# Antibody variants against a DUF317 domain-containing protein

The antibody Fv covered a mixed surface of the DUF317 domain-containing protein, where helices bearing both polar and nonpolar side chains met loops and largely hydrophobic strands. All complexes described here were modeled, and every binding outcome is a prediction drawn from them rather than a measurement.

Target sequence: MTVAPPGPGFSTSVEALRLREWLLGPGQATLVMDQFSADEFHLVVDDRADVHVNSKDGSFYLGWFPSGRPGTDGEGWKIAVTGTAKVRGYQMSFDTETPADVVAAAVARVLETSRRV

Starting Fv: VH: QVQLVQSGAEVKKPGSSVKVSCKASGYTFTDSSISWVRQAPGQGLEYLGYILELYDRANYNEKFKGRVTITADKSTSTAYMELSSLRSEDTAVYYCARSLYTEDDYSPLDVWGQGTMVTVSS VL: DVVMTQSPLSLPVTLGQPASISCRSSQSLEAFELLAEFNWFQQRPGQSPRRLIYKISNRDSGVPDRFSGSGSGTDFTLKISRVEAEDVGVYYCMQPIFSVITFGQGTKLEIK

The prefixes H: and L: mark the binder's heavy and light chains, each numbered sequentially; unprefixed residues belong to the target. Each variant was built on, and compared with, the best design so far, called the template.

## CDR-H3, CDR-H2 and CDR-L3 around the Asp34 helix

The first variant had asparagine in place of H:Tyr106, whose ring rested against Thr30. The calculation disfavored it. No reliable pose emerged, but a short amide probably could not replace the ring's broad packing surface.

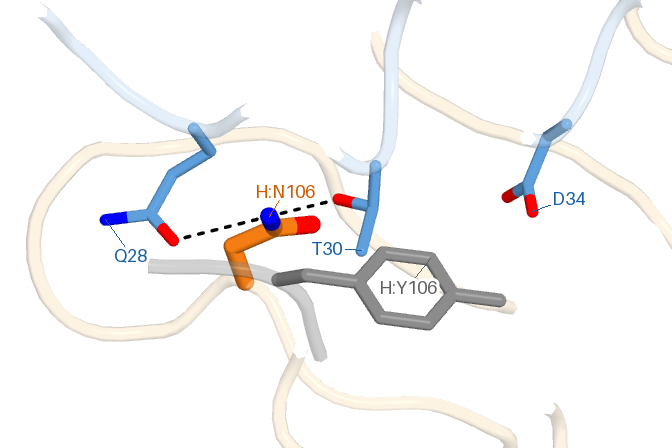
Asparagine (orange) in place of H:Tyr106 (gray), with target residues Gln28, Thr30 and Asp34 in blue. Dashes in these pictures mark polar contacts in a single prediction; the description keeps to bonds found in a majority of the models.

Serine was tried in place of H:Leu52, which lay against Gln35. This variant was a poorer predicted binder. Its contacts were uncertain, though a small polar residue may have left the helix less well covered.

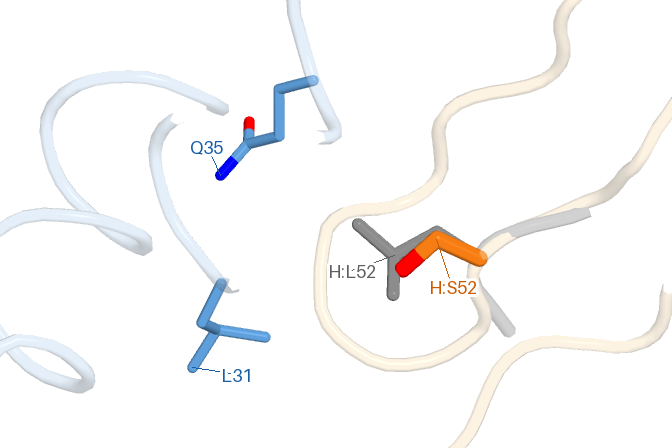
Serine in place of H:Leu52, overlaid on the template's pose near Leu31 and Gln35.

Valine went in place of L:Ser99, a hydrogen-bond partner of the Asp34 and Phe36 backbone. The mutation was computed to be unfavorable. Valine could not be placed with confidence, but its lack of a hydroxyl for those bonds was a likely cause.

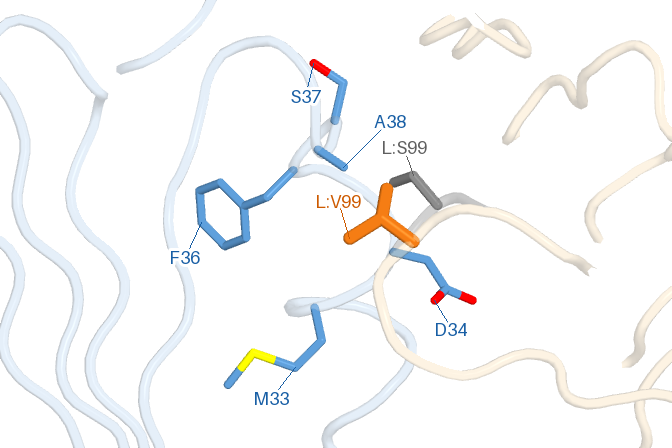
Valine in place of L:Ser99, beside Asp34, Phe36 and Ser37.

One variant combined methionine in place of H:Tyr55 with tryptophan in place of L:Phe98. The tyrosine touched Gln35, Ala104, Ala105 and Ala108 and hydrogen-bonded to the Ala105 backbone, while the phenylalanine nestled among Phe36, Ala38, Phe41, His42, Leu43 and Val53. The pair was disfavored and gave no dependable structure. Losing one ring or enlarging the other could have been responsible.

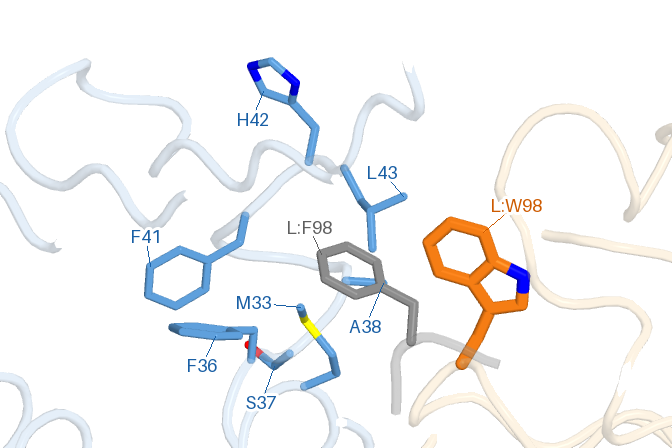
Tryptophan in place of L:Phe98, overlaid on the template's pose among Phe36, Phe41 and Leu43.

Methionine in place of H:Arg57 came with asparagine in place of H:Thr102. The arginine lay against Gln35 and Leu111, and the threonine grazed Gln28. Together the mutations made a poorer predicted binder. With the geometry unresolved, neither could be singled out.

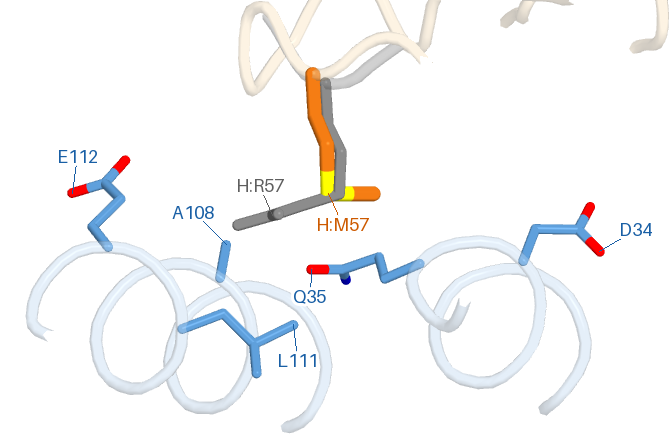
Methionine in place of H:Arg57, overlaid on the template's pose near Gln35 and Leu111.

Arginine in place of H:Tyr55 changed only the residue spanning Gln35 and the alanine patch around Ala105. It was computed to be unfavorable. The new contacts were unclear, but a flat ring plausibly suited those small nonpolar side chains better than a flexible, charged chain.

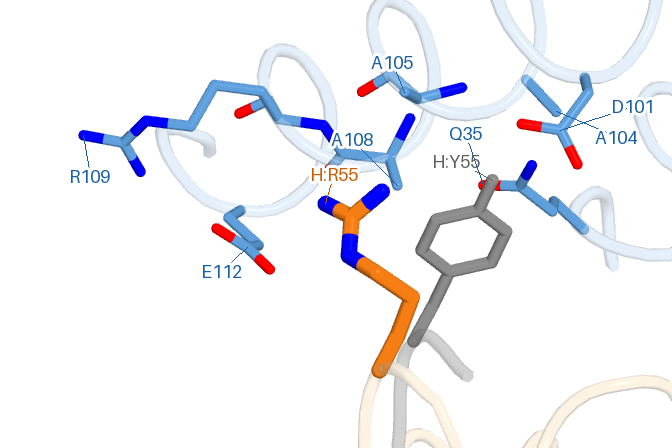
Arginine in place of H:Tyr55, overlaid on the template's pose by Gln35, Ala104, Ala105 and Ala108.

## The CDR-H2 and CDR-L1 margins

Threonine was put in place of H:Ala58, which had no lasting contact with the target. The calculation favored this variant, and it became the template. The threonine only brushed Ser37, but neighboring H:Asn59 gained a hydrogen bond to the Ala38 backbone, suggesting an indirect benefit through local positioning.

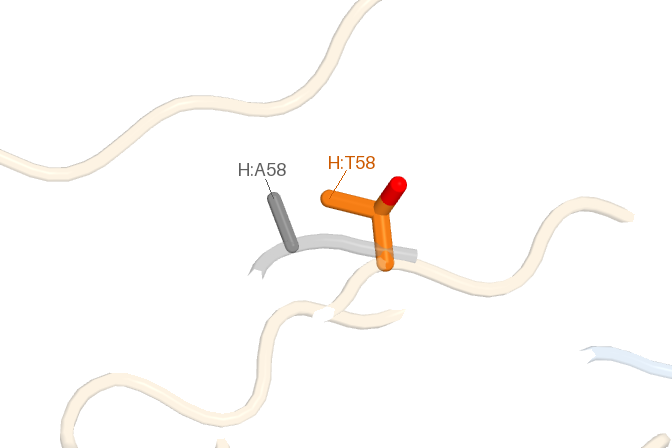
Threonine in place of H:Ala58, with no target residue near enough to draw.

Tryptophan in place of L:Glu33 altered another residue without a stable target partner. Predicted binding was essentially unchanged, and the template was kept. The tryptophan found no steady partner either, which probably explained the indifference.

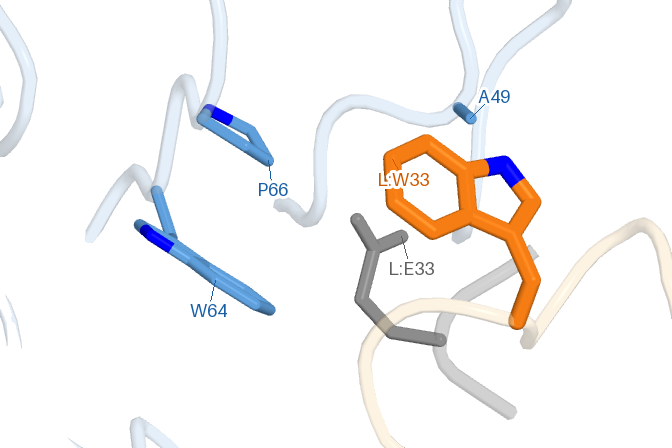
Tryptophan in place of L:Glu33, shown with Ala49, Trp64 and Pro66.

Isoleucines went in place of both H:Arg57, which contacted Gln35 and Leu111, and H:Thr58, which skimmed Ser37. The result was a much poorer predicted binder. No trustworthy pose was available to explain the loss or divide it between the mutations.

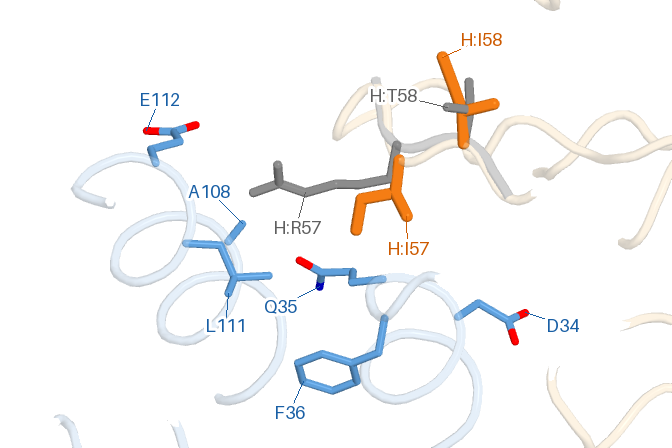
Isoleucines in place of H:Arg57 and H:Thr58, overlaid on the template's pose near Gln35 and Leu111.

## The helical face around Leu31

Isoleucine was tried in place of H:Tyr101, which covered Thr30, Leu31 and Asp34 and hydrogen-bonded to that aspartate. The calculation strongly disfavored it. Although the new arrangement was uncertain, losing both the ring and its hydroxyl was the likely cost.

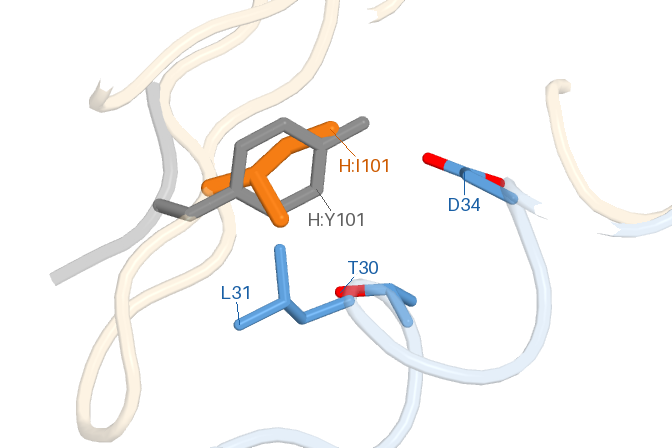
Isoleucine in place of H:Tyr101, overlaid on the template's pose beside Thr30, Leu31 and Asp34.

The next variant carried arginine in place of H:Leu54, a residue with no persistent target contact. It was a better predicted binder and became the template, retaining H:Thr58. The arginine formed a salt bridge with Asp101, and H:Tyr55 gained packing against Leu31. A long, positive side chain apparently reached an acid that leucine could not use.

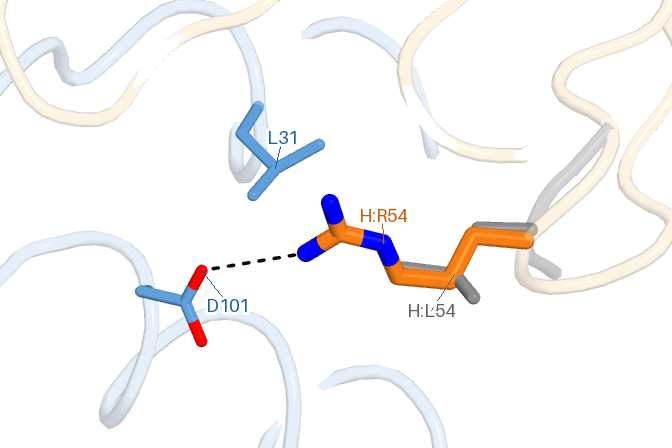
Arginine in place of H:Leu54, with Leu31 and Asp101.

Histidine in place of H:Leu52 was paired with serine in place of H:Tyr106. In this template the leucine touched Asp34 and Gln35, and the tyrosine still met Thr30. The combination was computed to be highly unfavorable. Its pose was unresolved, and packing may have suffered at either site or both.

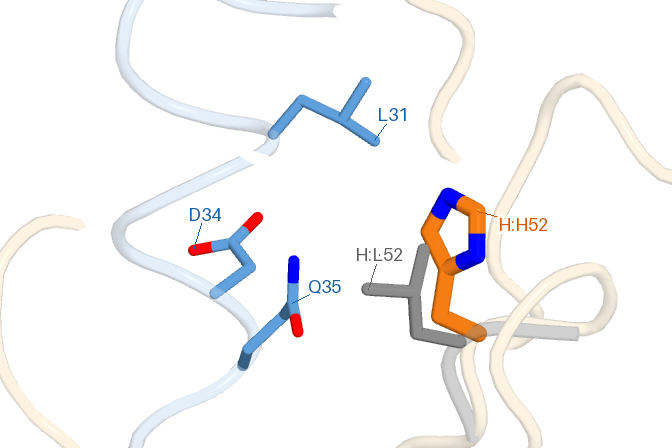
Histidine in place of H:Leu52, overlaid on the template's pose near Leu31, Asp34 and Gln35.

Threonine in place of H:Leu52 changed the same neighbor of Asp34 and Gln35 on its own. This variant was heavily disfavored by the calculation. Threonine made only glancing contact with Asp34, and H:Tyr55 lost its packing against Leu31, although L:Leu34 picked up Ala49. As with serine earlier, a shorter, more polar side chain seemed unable to fill leucine's space.

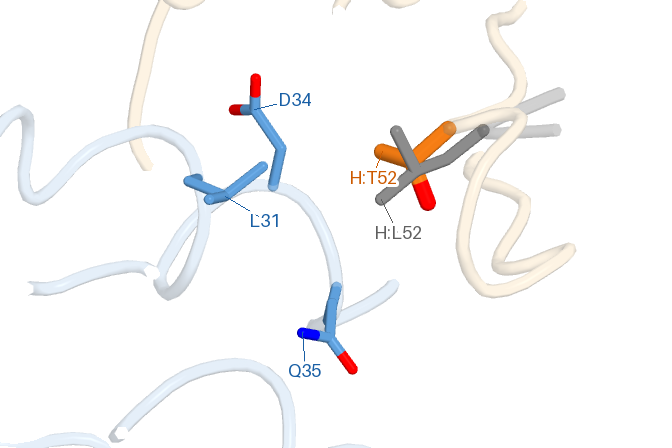
Threonine in place of H:Leu52, beside Leu31, Asp34 and Gln35.

Proline in place of H:Leu52 accompanied tyrosine in place of L:Leu34. The heavy-chain leucine lay against Asp34 and Gln35, whereas the light-chain one had no consistent contact in this template. A far poorer predicted binder resulted, with no reliable pose. That fitted the other replacements of H:Leu52, but the tyrosine might also have contributed.

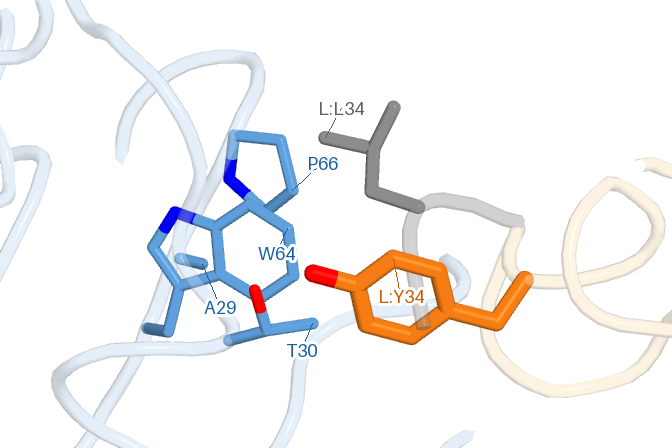
Tyrosine in place of L:Leu34, overlaid on the template's pose near Thr30, Trp64 and Pro66.

## CDR-H3 at the Leu23 loop, and CDR-L3

Arginine in place of H:Glu103 was combined with lysine in place of L:Pro96. The glutamate rested on Leu23, and the proline made no regular contact. The calculation strongly favored the pair, and both mutations entered the template.

The arginine kept the Leu23 contact and hydrogen-bonded to the Leu24 backbone, while the lysine formed a salt bridge with Asp34. Elsewhere, H:Leu52 gained packing against Leu31, H:Arg57 bonded to the Gln35 backbone, and the backbone of H:Thr102 gained a hydrogen bond to Gln28 as that of H:Asp104 lost one. Better charge matching and the added bonds plausibly helped, but neither mutation was tested alone.

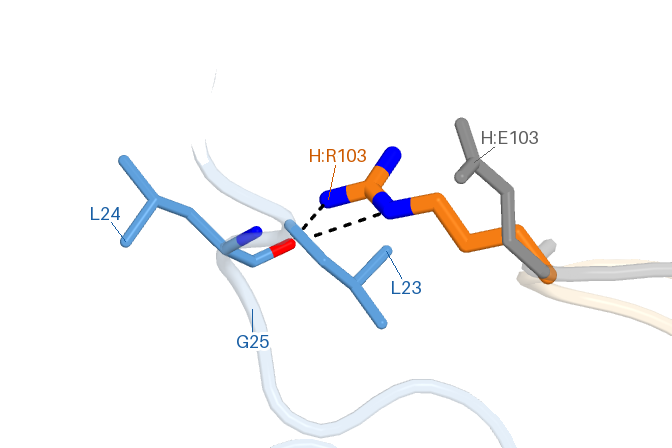
Arginine in place of H:Glu103, alongside Leu23, Leu24 and Gly25.

## The whole interface

This last variant was the best overall, a far better predicted binder than the start, with a confidently modeled interface. It carried H:Arg54, H:Thr58, H:Arg103 and L:Lys96.

Final Fv: VH: QVQLVQSGAEVKKPGSSVKVSCKASGYTFTDSSISWVRQAPGQGLEYLGYILERYDRTNYNEKFKGRVTITADKSTSTAYMELSSLRSEDTAVYYCARSLYTRDDYSPLDVWGQGTMVTVSS VL: DVVMTQSPLSLPVTLGQPASISCRSSQSLEAFELLAEFNWFQQRPGQSPRRLIYKISNRDSGVPDRFSGSGSGTDFTLKISRVEAEDVGVYYCMQKIFSVITFGQGTKLEIK

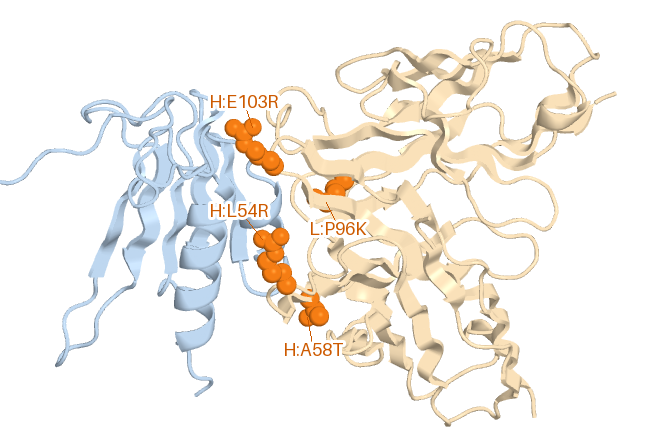
The final complex, with the target in pale blue, the binder in pale orange and side chains that differ from the start as orange spheres.

The predictions favored close coverage of the helix from Thr30 to Gln35, with leucine at H:52, tyrosines at H:55, H:101 and H:106, and a small hydrogen-bonding serine at L:99. H:Tyr55 also reached the adjacent alanine patch. H:Arg57 and L:Phe98 appeared worth keeping, although they were changed only in pairs. In the final model, L:Phe32, L:Leu34, L:Leu35 and L:Phe98 supplied nonpolar cover for the strands.

Around that core, the calculation favored designs with positive side chains near target acids, H:Arg54 at Asp101 and L:Lys96 at Asp34, the latter together with H:Arg103 at the Leu23 loop. It also preferred threonine to alanine at H:58. Added bulk at L:33 brought no predicted gain, and the changes to avoid were shrinking H:Leu52, removing the hydroxyl of L:Ser99 and trading the tested tyrosines for nonaromatic residues.